# Substitutions in a minibinder against a Marseillevirus MORN repeat protein

A tyrosine on a strand near the target's C-terminus stood out at this site, met by a loop, a helix and a strand of the binder at once. The target was a MORN repeat-containing protein from Marseillevirus, possibly a single domain of it, and the binder was a 65-residue miniprotein.

Target sequence: MASLKFLAALKVSTCSGVAELDDYVSQVHLFDSGESQKVPEGILDYHTYATCVLGNRFFANGDNTFFLNKRHLLDGPSDMWESGALMWRTWYRDGEKHGTETQWWCPKRKRMEGRWEDGRKVGEHKRWNRDGWLAETSVYSEDGKTEKYNIYSLSEKDKVVYSAFVKAA

Starting binder: MDKLEILKDLISDEHLEKILEMAKENGEVYVEIPLPPVPKDGKEKQLILKVRINENGEIIDIKVD

Every structure and outcome here was computed, and none rests on a binding measurement.

The tyrosine was target Y162, contacted by binder I11, H15 and I33. The binder's first strand paired with the target through backbone hydrogen bonds, Y30 with F165 and E32 with S163. Its second helix laid I19 and M22 against target Y149 and A164, while K18, E25 and N26 hydrogen-bonded to target T146 in a nearby loop. Throughout, residues numbered above 100 belong to the target and the rest to the binder. A script chose the substitutions, and each design was built on and compared with the incumbent, the best design up to that point.

## 1. S12K/E32H

S12K/E32H was predicted to be beneficial. S12, in a binder loop, had made no persistent contact, whereas K12 hydrogen-bonded to target Y162 through its backbone, so any effect of the lysine side chain was probably indirect. On the first strand, H32 kept the glutamate's pairing with S163 and its contact with F165. Neither substitution could be credited alone, and both passed into the new incumbent.

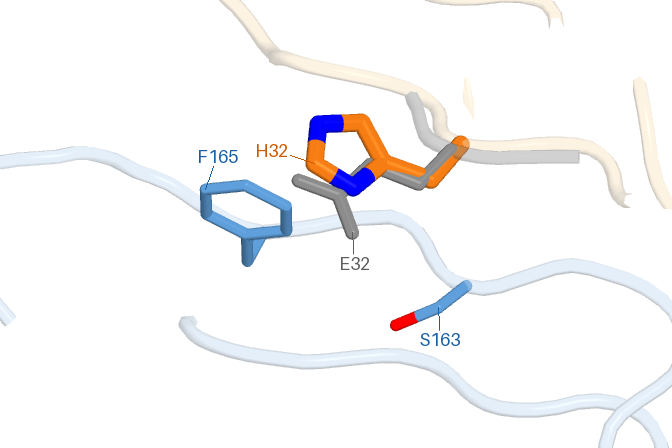
E32H beside target S163 and F165, with the old side chain in gray, the new one in orange and target residues in blue. Only one of the repeated predictions is pictured each time, with dashes for its possible hydrogen bonds; only those that persist from model to model count as bonds in the text.

## 2. M22Y/E25R

With M22Y/E25R, the modelled interface deteriorated sharply. The binder could no longer be placed reliably. In the second helix, M22 had nestled among target T146, K148, Y149, A164 and F165, while E25 had touched K145 and hydrogen-bonded to the T146 backbone. A rigid ring might have fitted poorly where methionine could bend, and arginine brought positive charge toward K145.

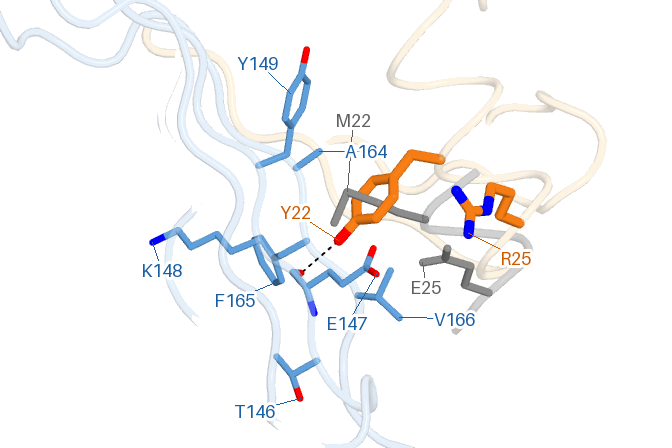
M22Y/E25R with target residues including T146, Y149, A164 and F165.

## 3. H15V/I19W

H15V/I19W was predicted to weaken binding greatly. H15, in the second helix, had contacted target Y149, I151 and Y162 and hydrogen-bonded to Y162; the shorter, nonpolar valine reached only I151. W19 kept the isoleucine's contacts with Y149 and A164 and added Y162. Binder V31 gained contact with A164, but K12 lost its bond. The added nonpolar contact apparently did not make up for the hydrogen bonds to Y162.

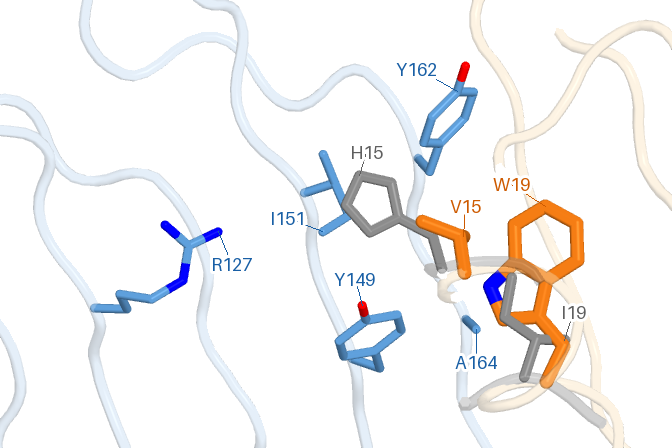
H15V/I19W with target R127, Y149, I151, Y162 and A164.

## 4. L10F/M22R

L10F/M22R was predicted to be strongly deleterious. Its binding geometry was too uncertain to read. L10, in the first helix, had only grazed target Y162, whereas M22 had been surrounded by target residues. A charge beside A164 and F165 seemed the likelier problem, though the phenylalanine could not be ruled out.

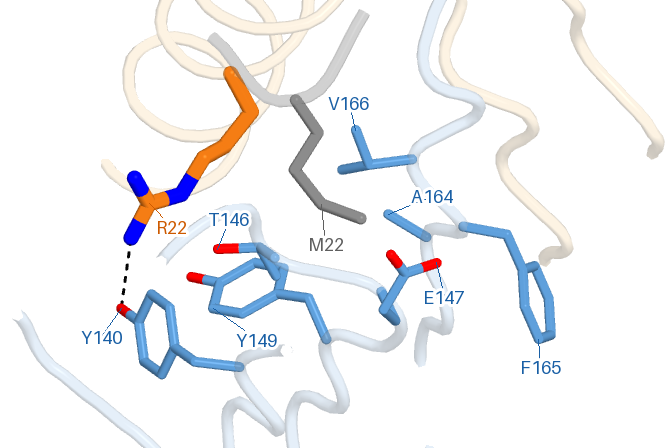
M22R with target residues including T146, Y149, A164 and F165.

## 5. E25K/V31I

The modelled interaction got much weaker with E25K/V31I. K25 lost the glutamate's hydrogen bond to the target T146 backbone and only brushed K145. On the first strand, I31 stayed as marginal to S163 and A164 as valine had been.

Elsewhere, binder H15 lost its Y149 contact and its bond to Y162, and K18 exchanged its bond to T146 for a salt bridge with E136. The L10 backbone bonded to Y162, and M22 reached E147. These changes suggested that the second helix had shifted.

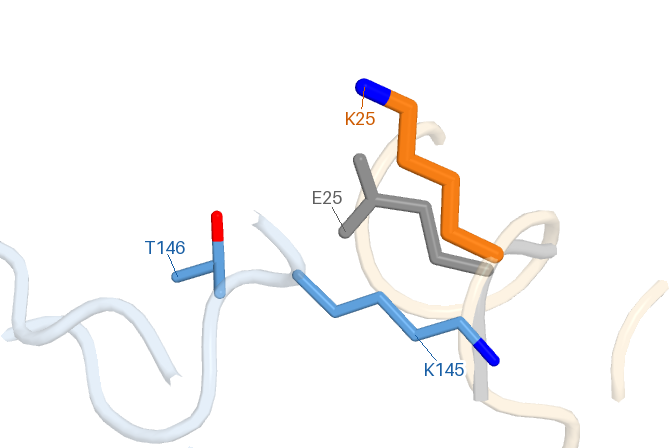
E25K next to target K145 and T146.

## 6. M22H/E25A

For M22H/E25A, the prediction was a large loss of binding. No dependable arrangement of the two proteins emerged. Histidine put a polar ring where methionine had met target Y149 and A164, and alanine had no side-chain group to reproduce the glutamate's bond to T146. Either could have accounted for the result.

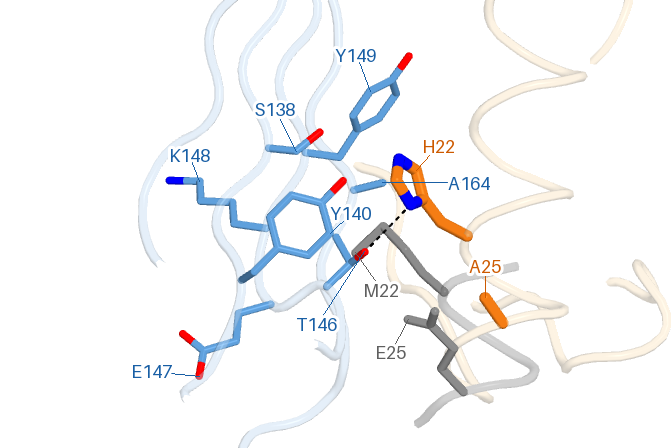
M22H/E25A with target residues including T146, K148, Y149 and A164.

## 7. I11L/Y30F

I11L/Y30F was predicted to weaken binding. In the binder loop, L11 rested against target Y162 as isoleucine had. F30 retained the tyrosine's strand pairing with F165 and its contacts with F165 and K167. The visible loss was the K12 backbone bond to Y162, so moving the side-chain branch point at position 11 may have disturbed the loop.

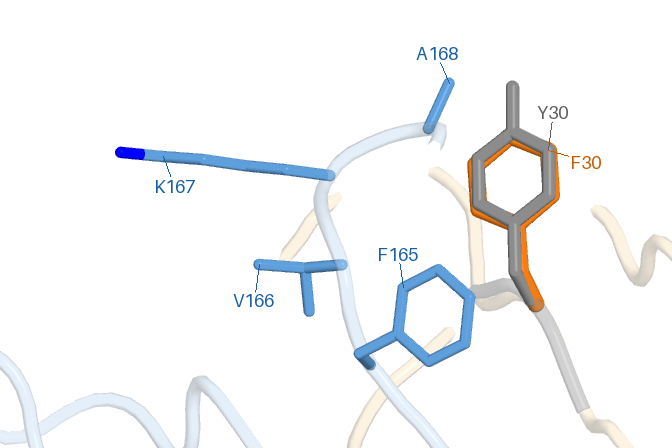
Y30F beside target F165, V166, K167 and A168.

## 8. N26D/V29E

The modelled interface deteriorated severely under N26D/V29E. The binder's position became uncertain. N26, in the second helix, had hydrogen-bonded to the target T146 backbone and touched V166, while V29, on the first strand, had lain against A164 and F165. Aspartate lacks asparagine's side-chain hydrogen-bond donor, and two carboxylates plausibly suited these nonpolar neighbours poorly.

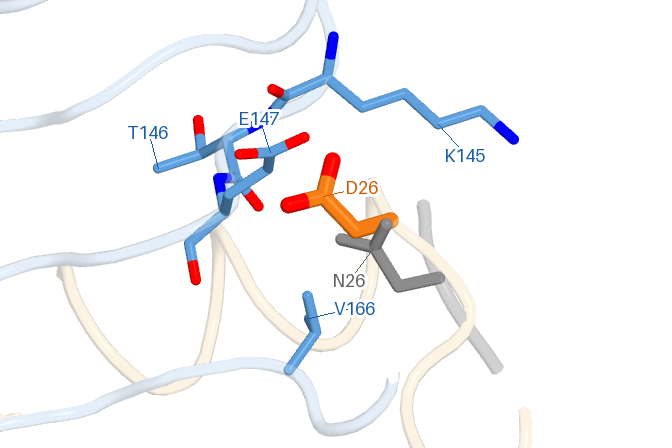
N26D, laid onto the earlier design's pose, with target K145, T146, E147 and V166.

## 9. Y30I/I33V

Y30I/I33V was predicted to be highly deleterious. Locally little seemed amiss: I30 kept the tyrosine's strand pairing and its contacts with target F165 and K167, and V33 settled against Y162, which I33 had only skimmed.

However, binder K12 and H15 both lost their bonds to Y162, and H15 left Y149. New interactions appeared between the L10 backbone and Y162, between P34 and V161, and in a salt bridge from E44 to K159. The rearrangement around Y162 seemed to cost more than these supplied.

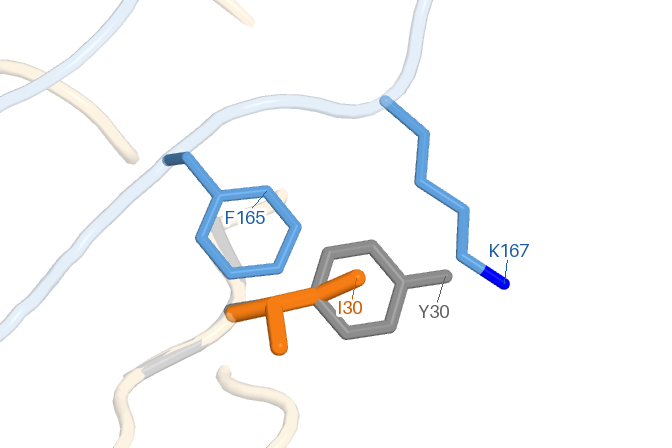
Y30I alongside target F165 and K167.

## 10. E25K

E25K alone was predicted to weaken binding drastically. The model offered no trustworthy placement. Lysine cannot accept a hydrogen bond as the glutamate presumably did from the target T146 backbone, and it set a like charge beside K145. This substitution was thus sufficient to explain the outcome of design 5, and it supported a role for the loss of E25 in designs 2 and 6.

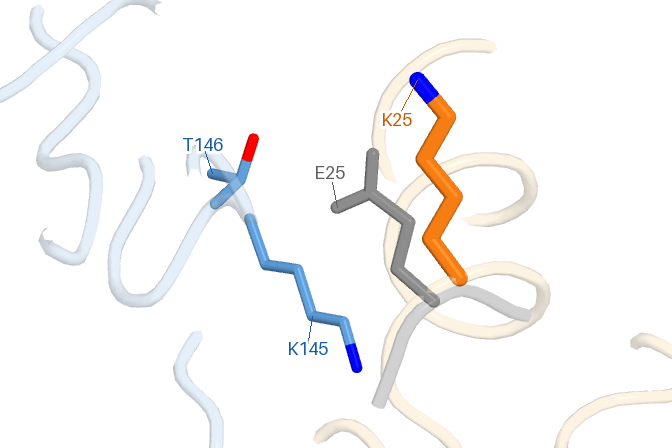
E25K with target loop residues K145 and T146.

## 11. Y30F

On its own, Y30F was predicted to be neutral, and it was not carried forward. F30 kept the backbone pairing and side-chain contact with target F165 but lost the contact with K167. The tyrosine hydroxyl therefore appeared dispensable, which pointed to I11L, alone or in combination, as the liability in design 7.

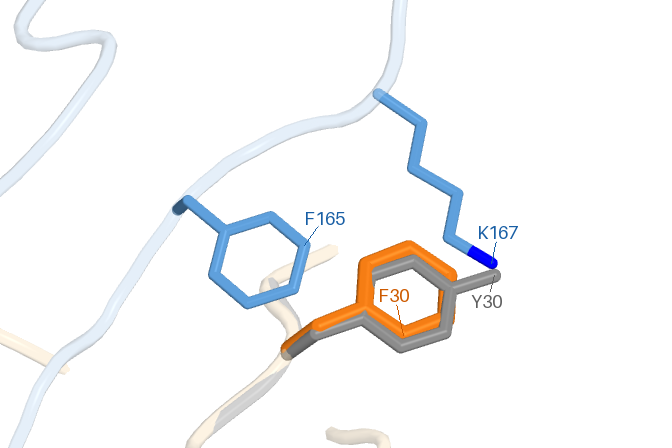
Y30F against target F165 and K167.

## 12. K18E/E25P

With K18E/E25P, the modelled interaction got far weaker. The complex had no well-defined arrangement. K18, in the second helix, had hydrogen-bonded to target Y140 and T146 and lain along T146 and Y149. Glutamate shortened that side chain and reversed its charge. Proline removed the E25 carboxylate and could also have distorted the helix, so the causes could not be separated.

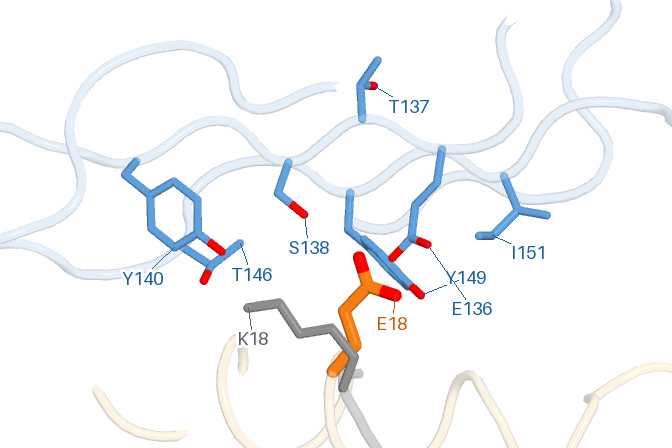
K18E, laid onto the earlier design's pose, with target residues including E136, Y140, T146 and Y149.

## 13. M22I/V29A

M22I/V29A was predicted to be deleterious. I22 still met target T146 and Y149 but no longer reached K148, A164 or F165. A29 gave up the valine's contact with A164 and scarcely reached F165. Binder H15 also lost contact with Y149, and E25 with K145. Both replacements were nonpolar but shorter, and they probably left the surface around A164 underfilled.

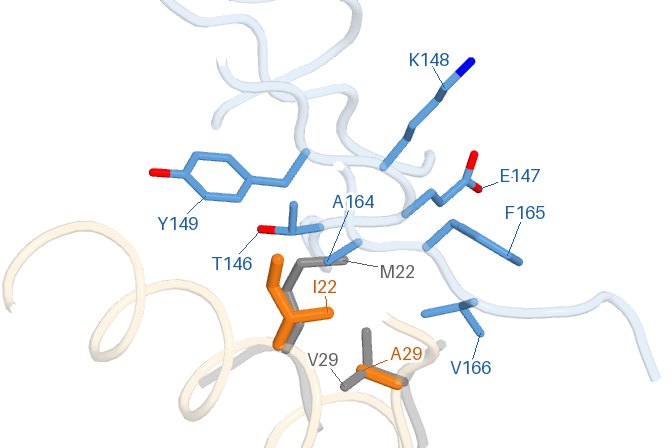
M22I/V29A with target residues including T146, Y149, A164 and F165.

## 14. L10K/I62M

The modelled interface improved with L10K/I62M. In the first helix, K10 only grazed target Y162, as leucine had, and position 62, on the fifth strand, made no lasting target contact before or after. The contacts did not explain the gain. Both substitutions were carried forward in the new incumbent.

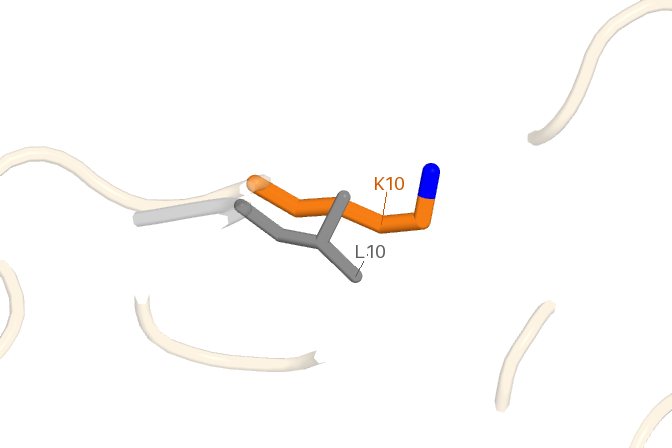
L10K, with no target residue close enough to be drawn.

## 15. I19K

I19K was predicted to weaken binding severely. The binder could not be positioned with any certainty. From the second helix, I19 had pressed against the ring of target Y149 and the methyl group of A164. Lysine probably forced a charge into this nonpolar contact, where shedding its water would be costly.

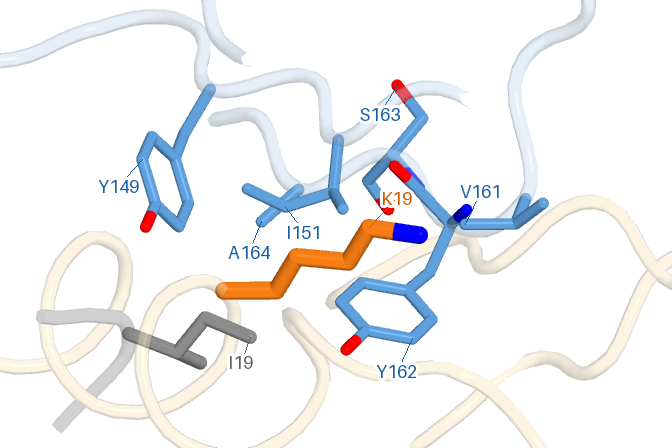
I19K, laid onto the earlier design's pose, with target residues including Y149, I151, Y162 and A164.

## 16. I33D

Under I33D, the modelled interface deteriorated greatly. I33, on the first strand, had only lightly touched target V161 and Y162, and aspartate made fuller contact with Y162. Yet binder H15 lost both its contact and its hydrogen bond with that tyrosine, and the backbone bond passed from K12 to K10. This resembled design 9, suggesting that isoleucine helped organize the binder around Y162 despite its slight direct contact.

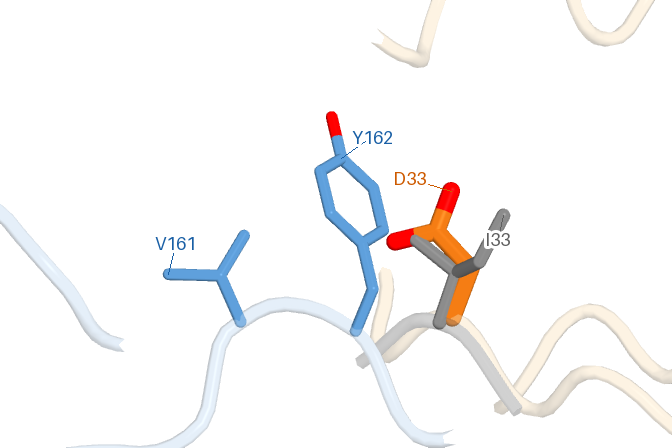
I33D beside target V161 and Y162.

## 17. P34F

P34F was predicted to strengthen binding. P34, on the first strand, had merely skirted target V160, V161 and Y162. F34 lay against both valines and formed a backbone hydrogen bond with V161. Proline has no backbone NH, so replacing it plausibly let the strand pairing extend, while the ring covered nonpolar surface. This design became the incumbent.

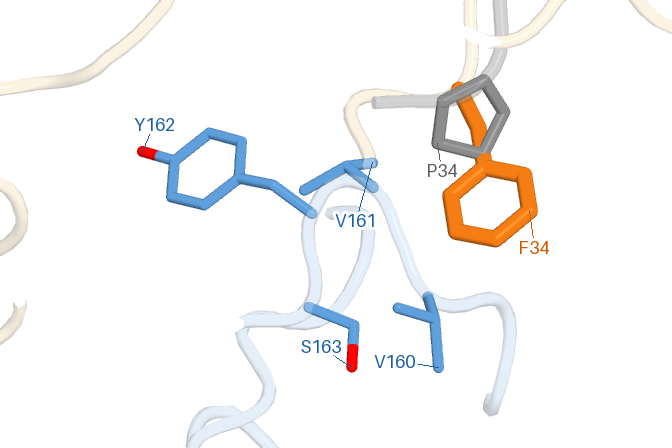
P34F with target V160, V161, Y162 and S163.

## 18. M22E

M22E was predicted to be strongly deleterious. No reliable binding geometry remained. In the incumbent, methionine had contacted target T146 through Y149 as well as A164 and F165. Glutamate likely buried a negative charge in this partly nonpolar recess, near E147. Together with the earlier variants at this position, the result suggested a preference for a long, flexible, uncharged side chain.

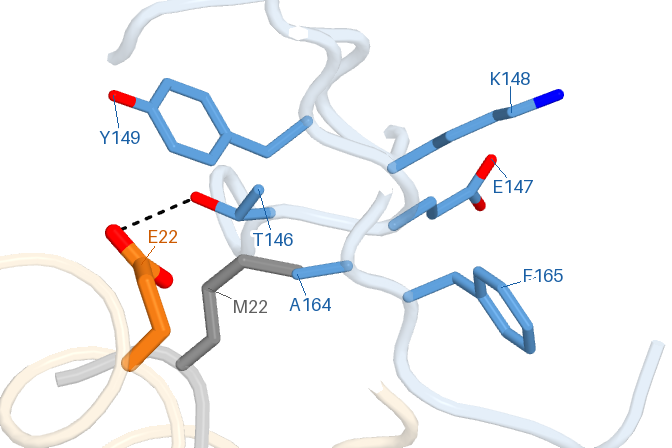
M22E among target T146, E147, K148, Y149, A164 and F165.

## 19. E28W/F34L

The modelled interaction got weaker with E28W/F34L. On the first strand, W28 rested against target V166, which glutamate had hardly reached. L34 kept the backbone bond and contact with V161 but lost V160, and binder V29 lost contact with F165. The V161 bond evidently did not require an aromatic residue. The decline could have come from the smaller leucine, from the bulky tryptophan beside V29, or from both.

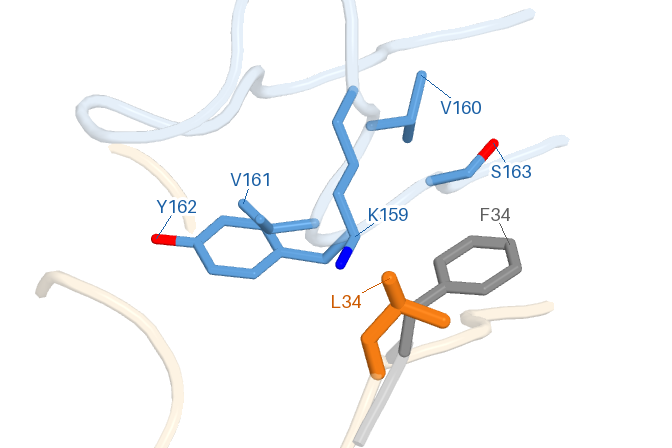
F34L with target residues including V160, V161 and Y162.

## The best design

Design 17 was the best overall. It carried L10K/S12K/E32H/P34F/I62M and was predicted to bind far more strongly than the starting binder, with a confidently modelled interface.

Final binder: MDKLEILKDKIKDEHLEKILEMAKENGEVYVHIFLPPVPKDGKEKQLILKVRINENGEIIDMKVD

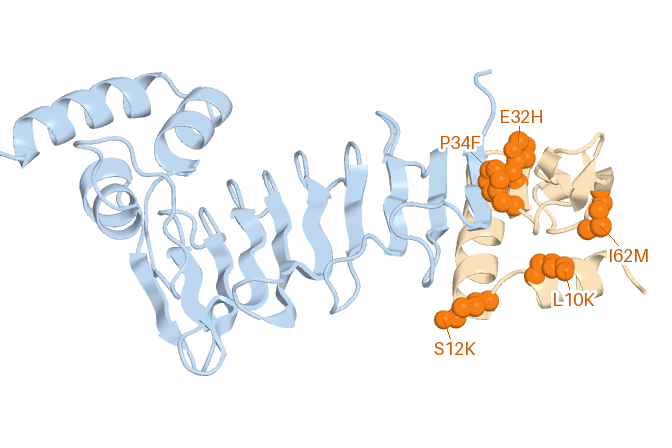
The whole final complex, with the target in pale blue, the binder in pale orange and the side chains that differ from the start as orange spheres.

## What this target wants from a binder

The predictions favored a binder strand paired with target F165, S163 and V161 through the backbones of positions 30, 32 and 34. Tyrosine and phenylalanine served about equally at 30. At 34, phenylalanine was preferred to proline, apparently offering both a backbone NH and cover for V160 and V161.

They also favored nonpolar side chains over target Y149, A164 and F165: isoleucine at 19, methionine at 22 and valine at 29. A charge at 19 or 22 was strongly disfavored even as a single substitution. Ring-bearing or shorter residues at these three positions fared poorly too, though they were tried only in pairs.

At the target loop containing K145 and T146, the preferred arrangement was polar. Glutamate at 25 had the clearest support, with lysine a replacement to avoid, while K18 and N26 supplied further hydrogen bonds.

Around target Y162, the predictions favored hydrogen bonds from H15 and the K12 backbone, with isoleucines at 11 and 33 and no aspartate at 33. Every design seen to lose either bond fared worse, even when it gained contacts elsewhere.